Our target was a Fur family transcriptional regulator from Klebsiella pneumoniae. The site was a largely helical surface, rich in arginine and lysine, with a small nonpolar patch and a neighbouring stretch of strand. The binder was an antibody Fv. Every structure and binding effect here was computed, not measured.

The target sequence: MIESKKIRISPLRERVYNFVSHAKEKGPSAYQILELMKKYNPNAKPATVYRSLDYLQQAGIIVKIECCSKFIKKNNLSSDV

The starting antibody: VH: QVQLQQSGAELSKPGASVKMSCKASGYTSTNYLMHWIKQRPGQGLEWIGYIYPEDGHTEYNQNFKDKATLTADKSSSTAYMELSSLTSEDSAVYYCARDSGAIDYWGQGTTLTVSS VL: DIQLTQSPSSLAVSAGDNVTMSCKSSQSVYDEDEGQDELAWYQQKPGQSPKLLIYWADTRFSGVPDRFTGSGSGTDFTLTISRVQVEDLAIYYCHQSDDLSTFGGGTKLEIK

I will mark heavy-chain residues H: and light-chain residues L:, leaving target residues without a prefix. Numbering runs sequentially along each chain and follows no antibody scheme.

At the start, H:L33 and the aromatic residues of CDR-H2 covered the patch formed by P46, A47 and Y50. H:D99 made a salt bridge with R51, while H:T30, H:N31 and H:E54 gathered around K64. CDR-L1 lay against R8, S10 and L12. From there, each design was built on the running best and compared with it.

We began with H:L33M, in CDR-H1: predicted binding was about level with the start. Methionine kept leucine's contacts with A47 and Y50 and also reached R51, but H:Y50 lost its hydrogen bond to the A47 backbone. The patch seemed to accept a longer, flexible nonpolar chain without rewarding it, and leucine stayed.

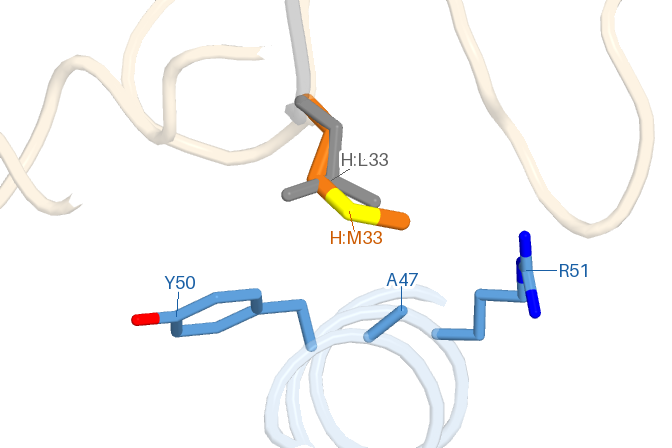
H:L33M beside A47, Y50 and R51, with the old side chain gray, the new one orange and target residues blue. Dashes in these pictures mark polar contacts in a single prediction; a bond that most other predictions lack is treated as absent in the text.

Next we tried L:Q36H, in CDR-L1, and modelled binding held steady. Glutamine had made a hydrogen bond with R8, whereas histidine only grazed R8 and R13. That bond apparently contributed little, as is common where water can replace a polar partner. The substitution was set aside.

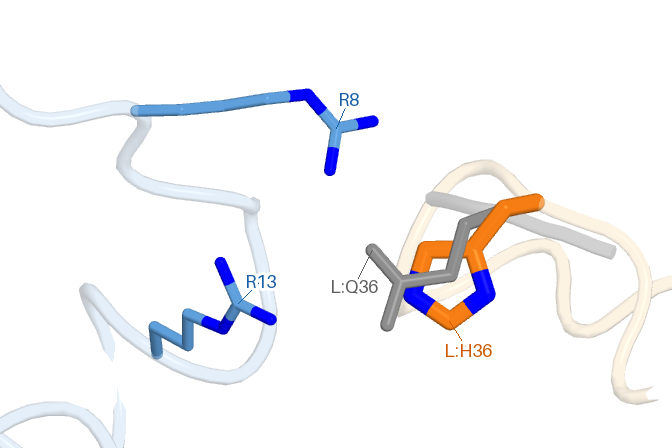
L:Q36H with target residues R8 and R13.

Following H:L33D, H:D99Y and L:E32D, the antibody was predicted to bind more weakly. It could not be placed reliably on the target, so I have no new contacts to describe. Putting a charge where leucine had covered A47 and Y50 was a plausible cost, as was removing the acid paired with R51. L:E32 had held no stable contact. We could not separate these effects, and kept none of the three.

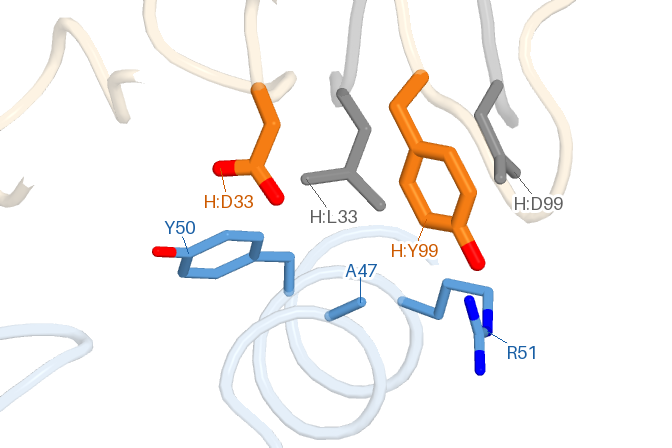
H:L33D and H:D99Y with A47, Y50 and R51.

Against the running best, L:D33E was predicted to make a far better binder. Like aspartate, glutamate rested on L12 and shared a backbone hydrogen bond with it. It gave up a backbone bond to S10 but formed a salt bridge with R15, probably because the extra methylene brought the carboxylate within reach. Elsewhere, H:Y52 gained a hydrogen bond to target D54, the L:E34 backbone bonded to R8, and L:F61 met I2. This became the running best.

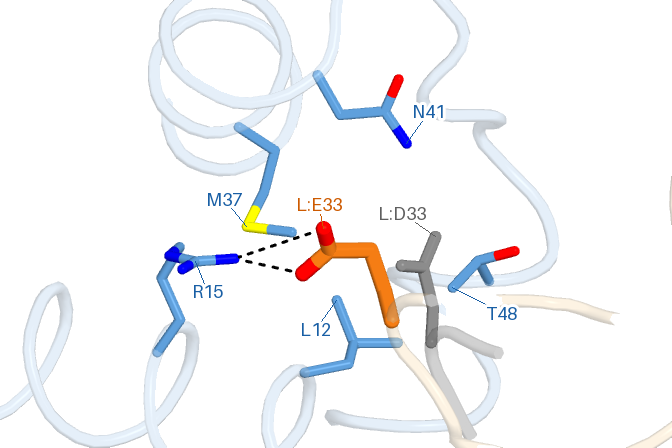
L:D33E among L12, R15, M37, N41 and T48.

With H:S100T made in CDR-H3, the antibody was expected to bind far worse. Serine had bonded to the backbone of I2; threonine leaned on target D54 instead. H:N31 gained some packing, but H:Y32 lost contacts with D54 and Q58, and H:Y52 lost its bond to D54. The added methyl group may have unsettled its neighbours. We kept serine.

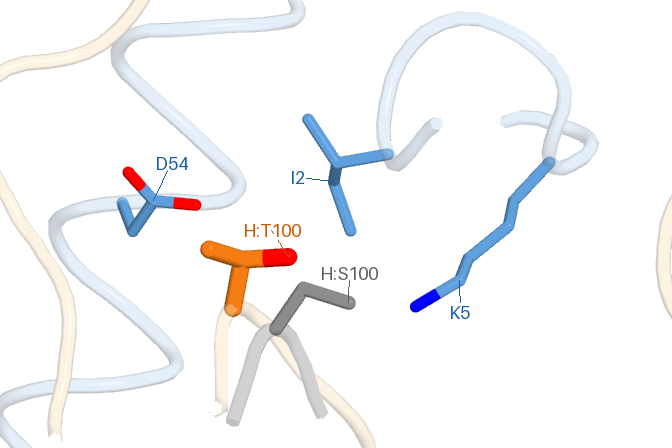
H:S100T with target residues I2, K5 and D54.

Then came H:Y32H, in CDR-H1: computed binding was down on the running best. Tyrosine had lain against target D54 and bonded to Q58. Histidine stayed on D54, adding a hydrogen bond there, but no longer reached Q58. The bonds from H:Y52 to D54 and L:E34 to R8 also disappeared, so the cost may have been spread across the interface. Tyrosine stayed.

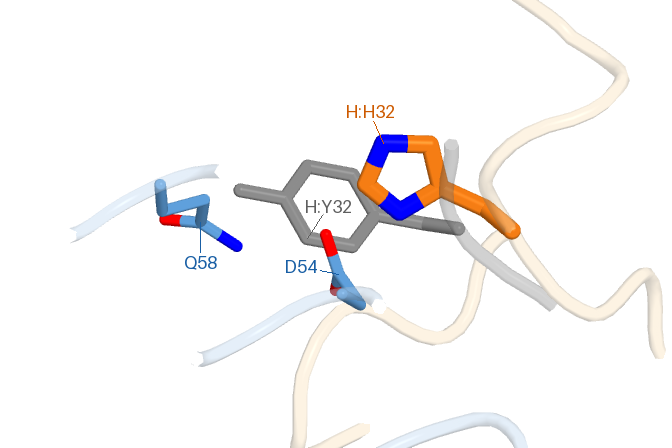
H:Y32H beside target residues D54 and Q58.

We tried H:E54D, in CDR-H2, and modelled binding dropped sharply. The shorter acid retained the salt bridge with K64 and the hydrogen bond to S69, and still sat near the like charge of E66, but it lost glutamate's packing against K64 and S69. H:T30 rearranged its bonds, while H:Y32 let go of Q58 and H:Y52 of target D54. Preserving the charge was evidently not enough in this setting, and the design was dropped.

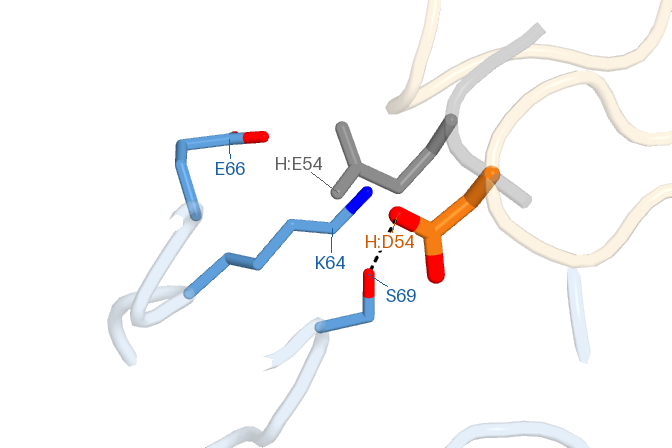
H:E54D with K64, E66 and S69.

Following H:T28N, H:Y32S and H:E54D together, the antibody was predicted to bind more strongly. H:N28 bonded to E66, where threonine had made no lasting contact. H:S32 exchanged tyrosine's contacts for a hydrogen bond to target D54, and H:D54 held K64 and S69 as in the previous design. The H:T30 backbone also bonded to K64, although H:D55 loosened from Y50.

Notice that a substitution that was very costly alone sat within an improvement, and that losing the tyrosine bonds to Q58 and target D54 did not always mean a setback. Perhaps the remodelled CDR-H1 suited the shorter acid, but no single substitution could take the credit. All three were carried forward.

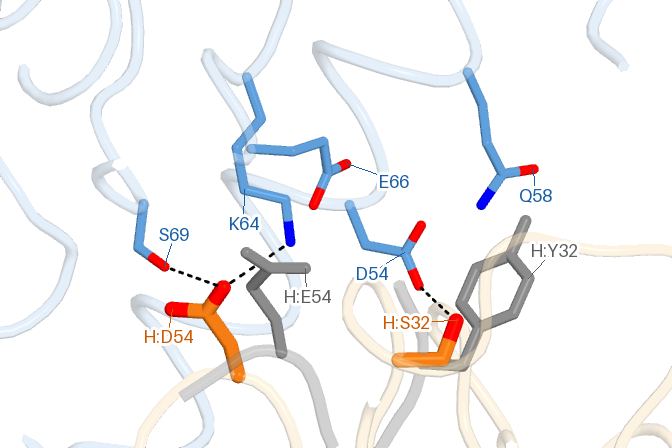
H:E54D and H:Y32S with target residues D54, Q58, K64, E66 and S69.

Against this running best, H:D54I, H:D55N and L:E34R were predicted to leave a poorer binder. Isoleucine touched K64 but could supply neither the salt bridge nor the bond to S69. L:E34 had paired with R13 and bonded to S52; arginine lay against T48 and R51 and put a positive charge beside R13. H:N55 gained a hydrogen bond to Y50, but the lost charge pairs probably outweighed it. None was kept.

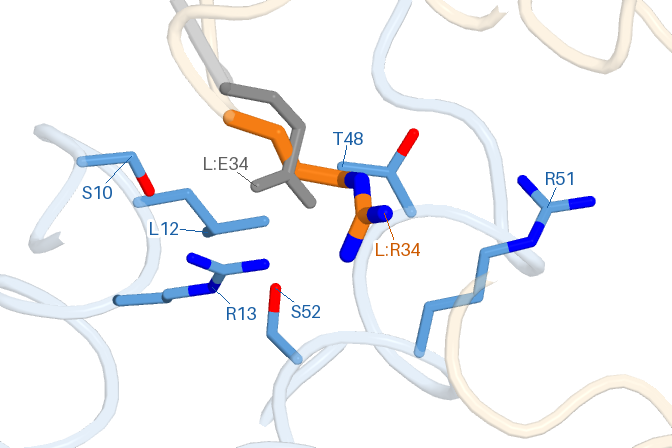
L:E34R among S10, L12, R13, T48, R51 and S52.

With H:N31K made, the antibody was expected to bind worse. Asparagine had formed a hydrogen bond with K64, whereas lysine settled against Q57. A charged lysine cannot accept that bond and would tend to repel K64, which may explain the loss. Asparagine stayed.

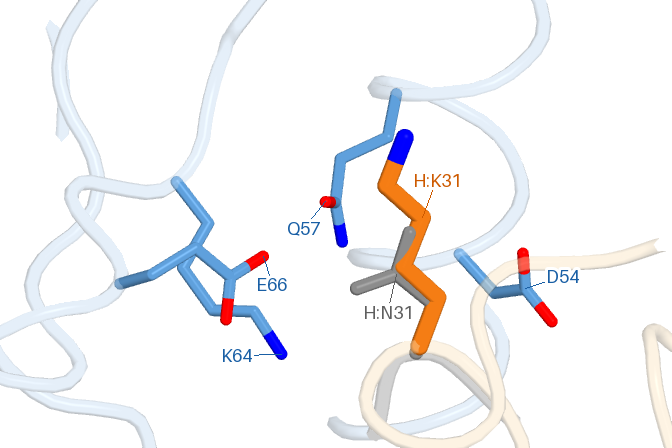
H:N31K with target residues D54, Q57, K64 and E66.

On to L:E34D: predicted binding was essentially flat. Aspartate preserved the salt bridge with R13, trading contacts with T48 and S52 for a hydrogen bond to S10 and packing against L12. Here charge seemed to matter more than length. The running best kept its glutamate.

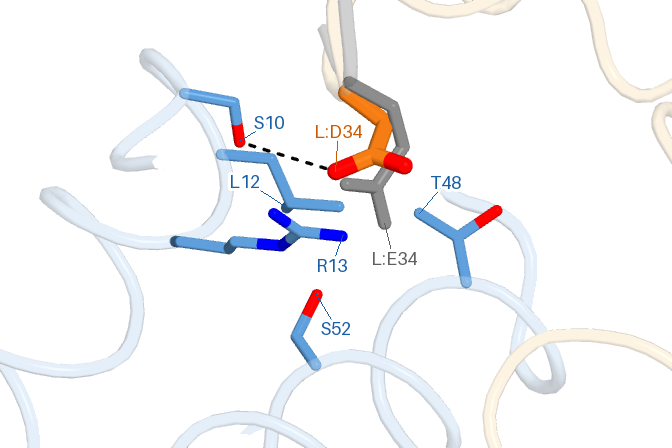
L:E34D among S10, L12, R13, T48 and S52.

We tried H:N28A with H:L33F, and modelled binding fell steeply. Alanine gave up the hydrogen bond to E66. Phenylalanine still covered A47 and Y50 and extended to R51, while H:S100 gained bonds to target D54 and Q58, so the contacts alone hardly explained so large a fall. The ring may have been too bulky, but its effect was not isolated. Both were discarded.

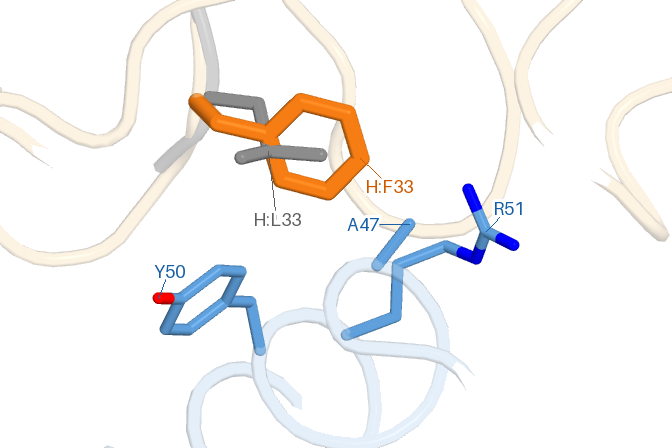
H:L33F beside A47, Y50 and R51.

Following H:T30Q, H:N31Q and H:L33V, the antibody was predicted to bind much more weakly. H:Q30 bonded to K64 and E66 but lacked threonine's backbone bond to K64. H:Q31 left K64 for Q57, and the smaller valine touched Y50 without reaching A47. A poorer fit around K64, thinner cover of the patch, or both could have been responsible. The running best stood.

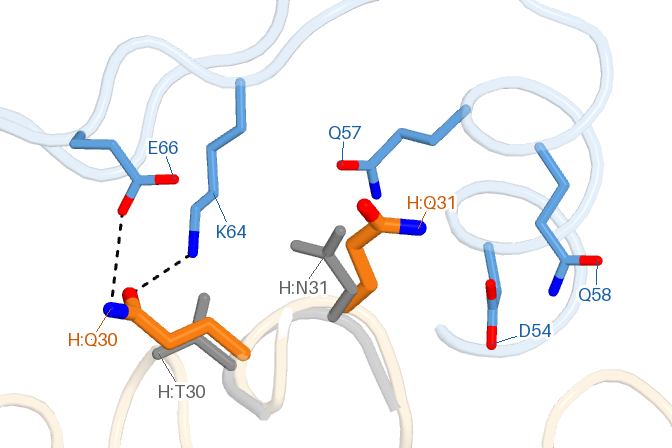
H:N31Q and H:T30Q with target residues D54, Q57, Q58, K64 and E66.

Against the running best, H:N28D, H:G101N and L:D31G were predicted to leave binding about unchanged. H:D28 lost the bond to E66, H:N101 only brushed R51 and Y55, and L:G31 gave up a marginal contact with T48. Elsewhere, H:S100 bonded to target D54 and Q58, while L:E34 released R13 and S52. Gains and losses may have cancelled, and we kept none of the three.

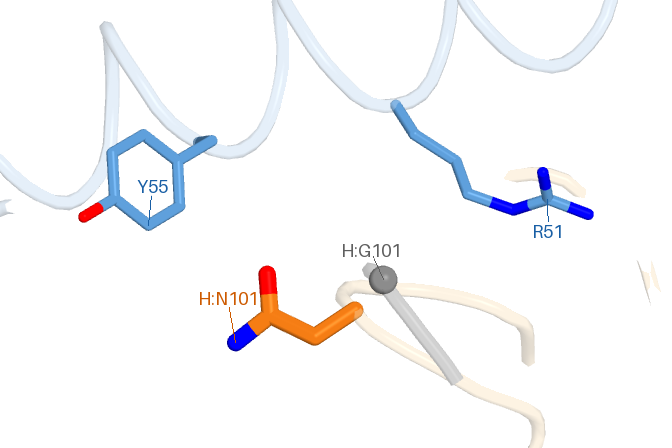
H:G101N with R51 and Y55.

With H:L33I and L:G35E made together, the antibody was expected to bind better. Isoleucine covered A47 and Y50 as leucine had, with the same size but different branching. In CDR-L1, glycine had only skimmed R8, whereas glutamate rested against P11 without forming a salt bridge. L:E34 regained its backbone bond to R8, though light-chain contacts with N41 and T48, and that of L:W56 with R8, were lost. A snugger patch or the new packing on proline could have supplied the gain. Both substitutions were carried forward.

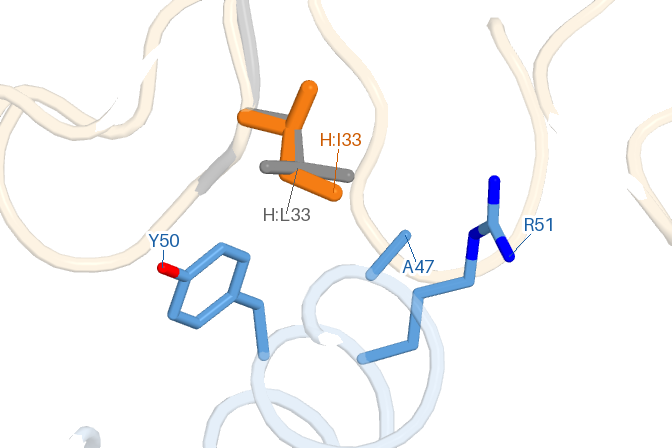
H:L33I beside A47, Y50 and R51.

Then L:Y55F, in the framework: computed binding stayed about level. Tyrosine had only a glancing contact with I2 and E3, and phenylalanine made no stable one. The hydroxyl seemed to matter little at this edge of the site, and tyrosine remained.

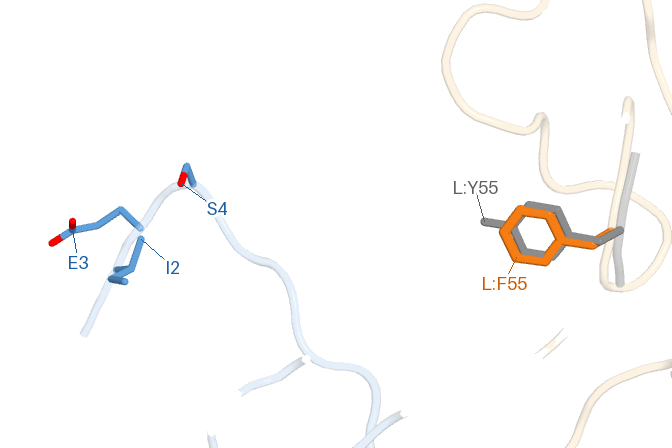
L:Y55F with I2, E3 and S4.

The overall best therefore carried H:T28N, H:Y32S, H:L33I, H:E54D, L:D33E and L:G35E. It was predicted to bind far better than the start, and its interface was modelled with confidence.

Its sequence: VH: QVQLQQSGAELSKPGASVKMSCKASGYNSTNSIMHWIKQRPGQGLEWIGYIYPDDGHTEYNQNFKDKATLTADKSSSTAYMELSSLTSEDSAVYYCARDSGAIDYWGQGTTLTVSS VL: DIQLTQSPSSLAVSAGDNVTMSCKSSQSVYDEEEEQDELAWYQQKPGQSPKLLIYWADTRFSGVPDRFTGSGSGTDFTLTISRVQVEDLAIYYCHQSDDLSTFGGGTKLEIK

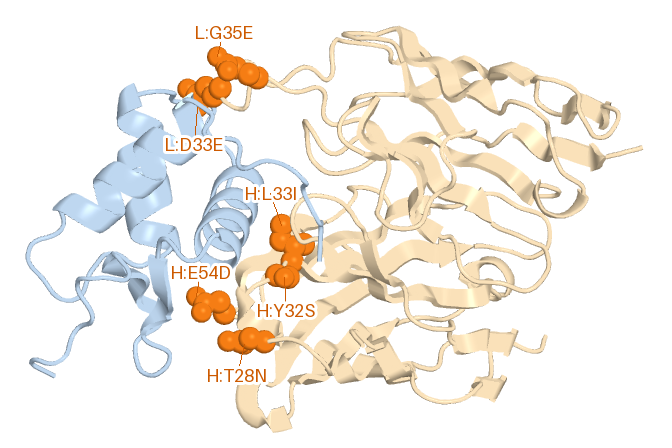
The final complex, with the target pale blue, the binder pale orange and side chains that differ from the start as orange spheres.

So what did this target want? The predictions favoured acids positioned to meet its basic residues: L:E33 at R15, L:E34 at R13, H:D99 at R51 and H:D54 at K64. Length had to be judged site by site. Glutamate at L:33 gave the clearest single gain, either acid served at L:34, and aspartate at H:54 was favoured only alongside H:N28 and H:S32.

They also favoured a medium-sized nonpolar side chain at H:33 over A47 and Y50, with H:Y50, H:Y52 and H:H57 close by. Leucine and methionine served equally, and isoleucine did better when paired with L:E35 on P11. Short polar residues suited the rest of the CDR-H1 contacts, with H:N28, H:T30, H:N31 and H:S32 bonding to E66, K64 and target D54.

The predictions argued against lysine at H:31, histidine at H:32 and threonine at H:100. More tentatively, since these came only in combinations, they argued against charged, aromatic or undersized residues at H:33, longer side chains at H:30 and H:31, and replacing the salt-bridging acids with neutral or positive groups.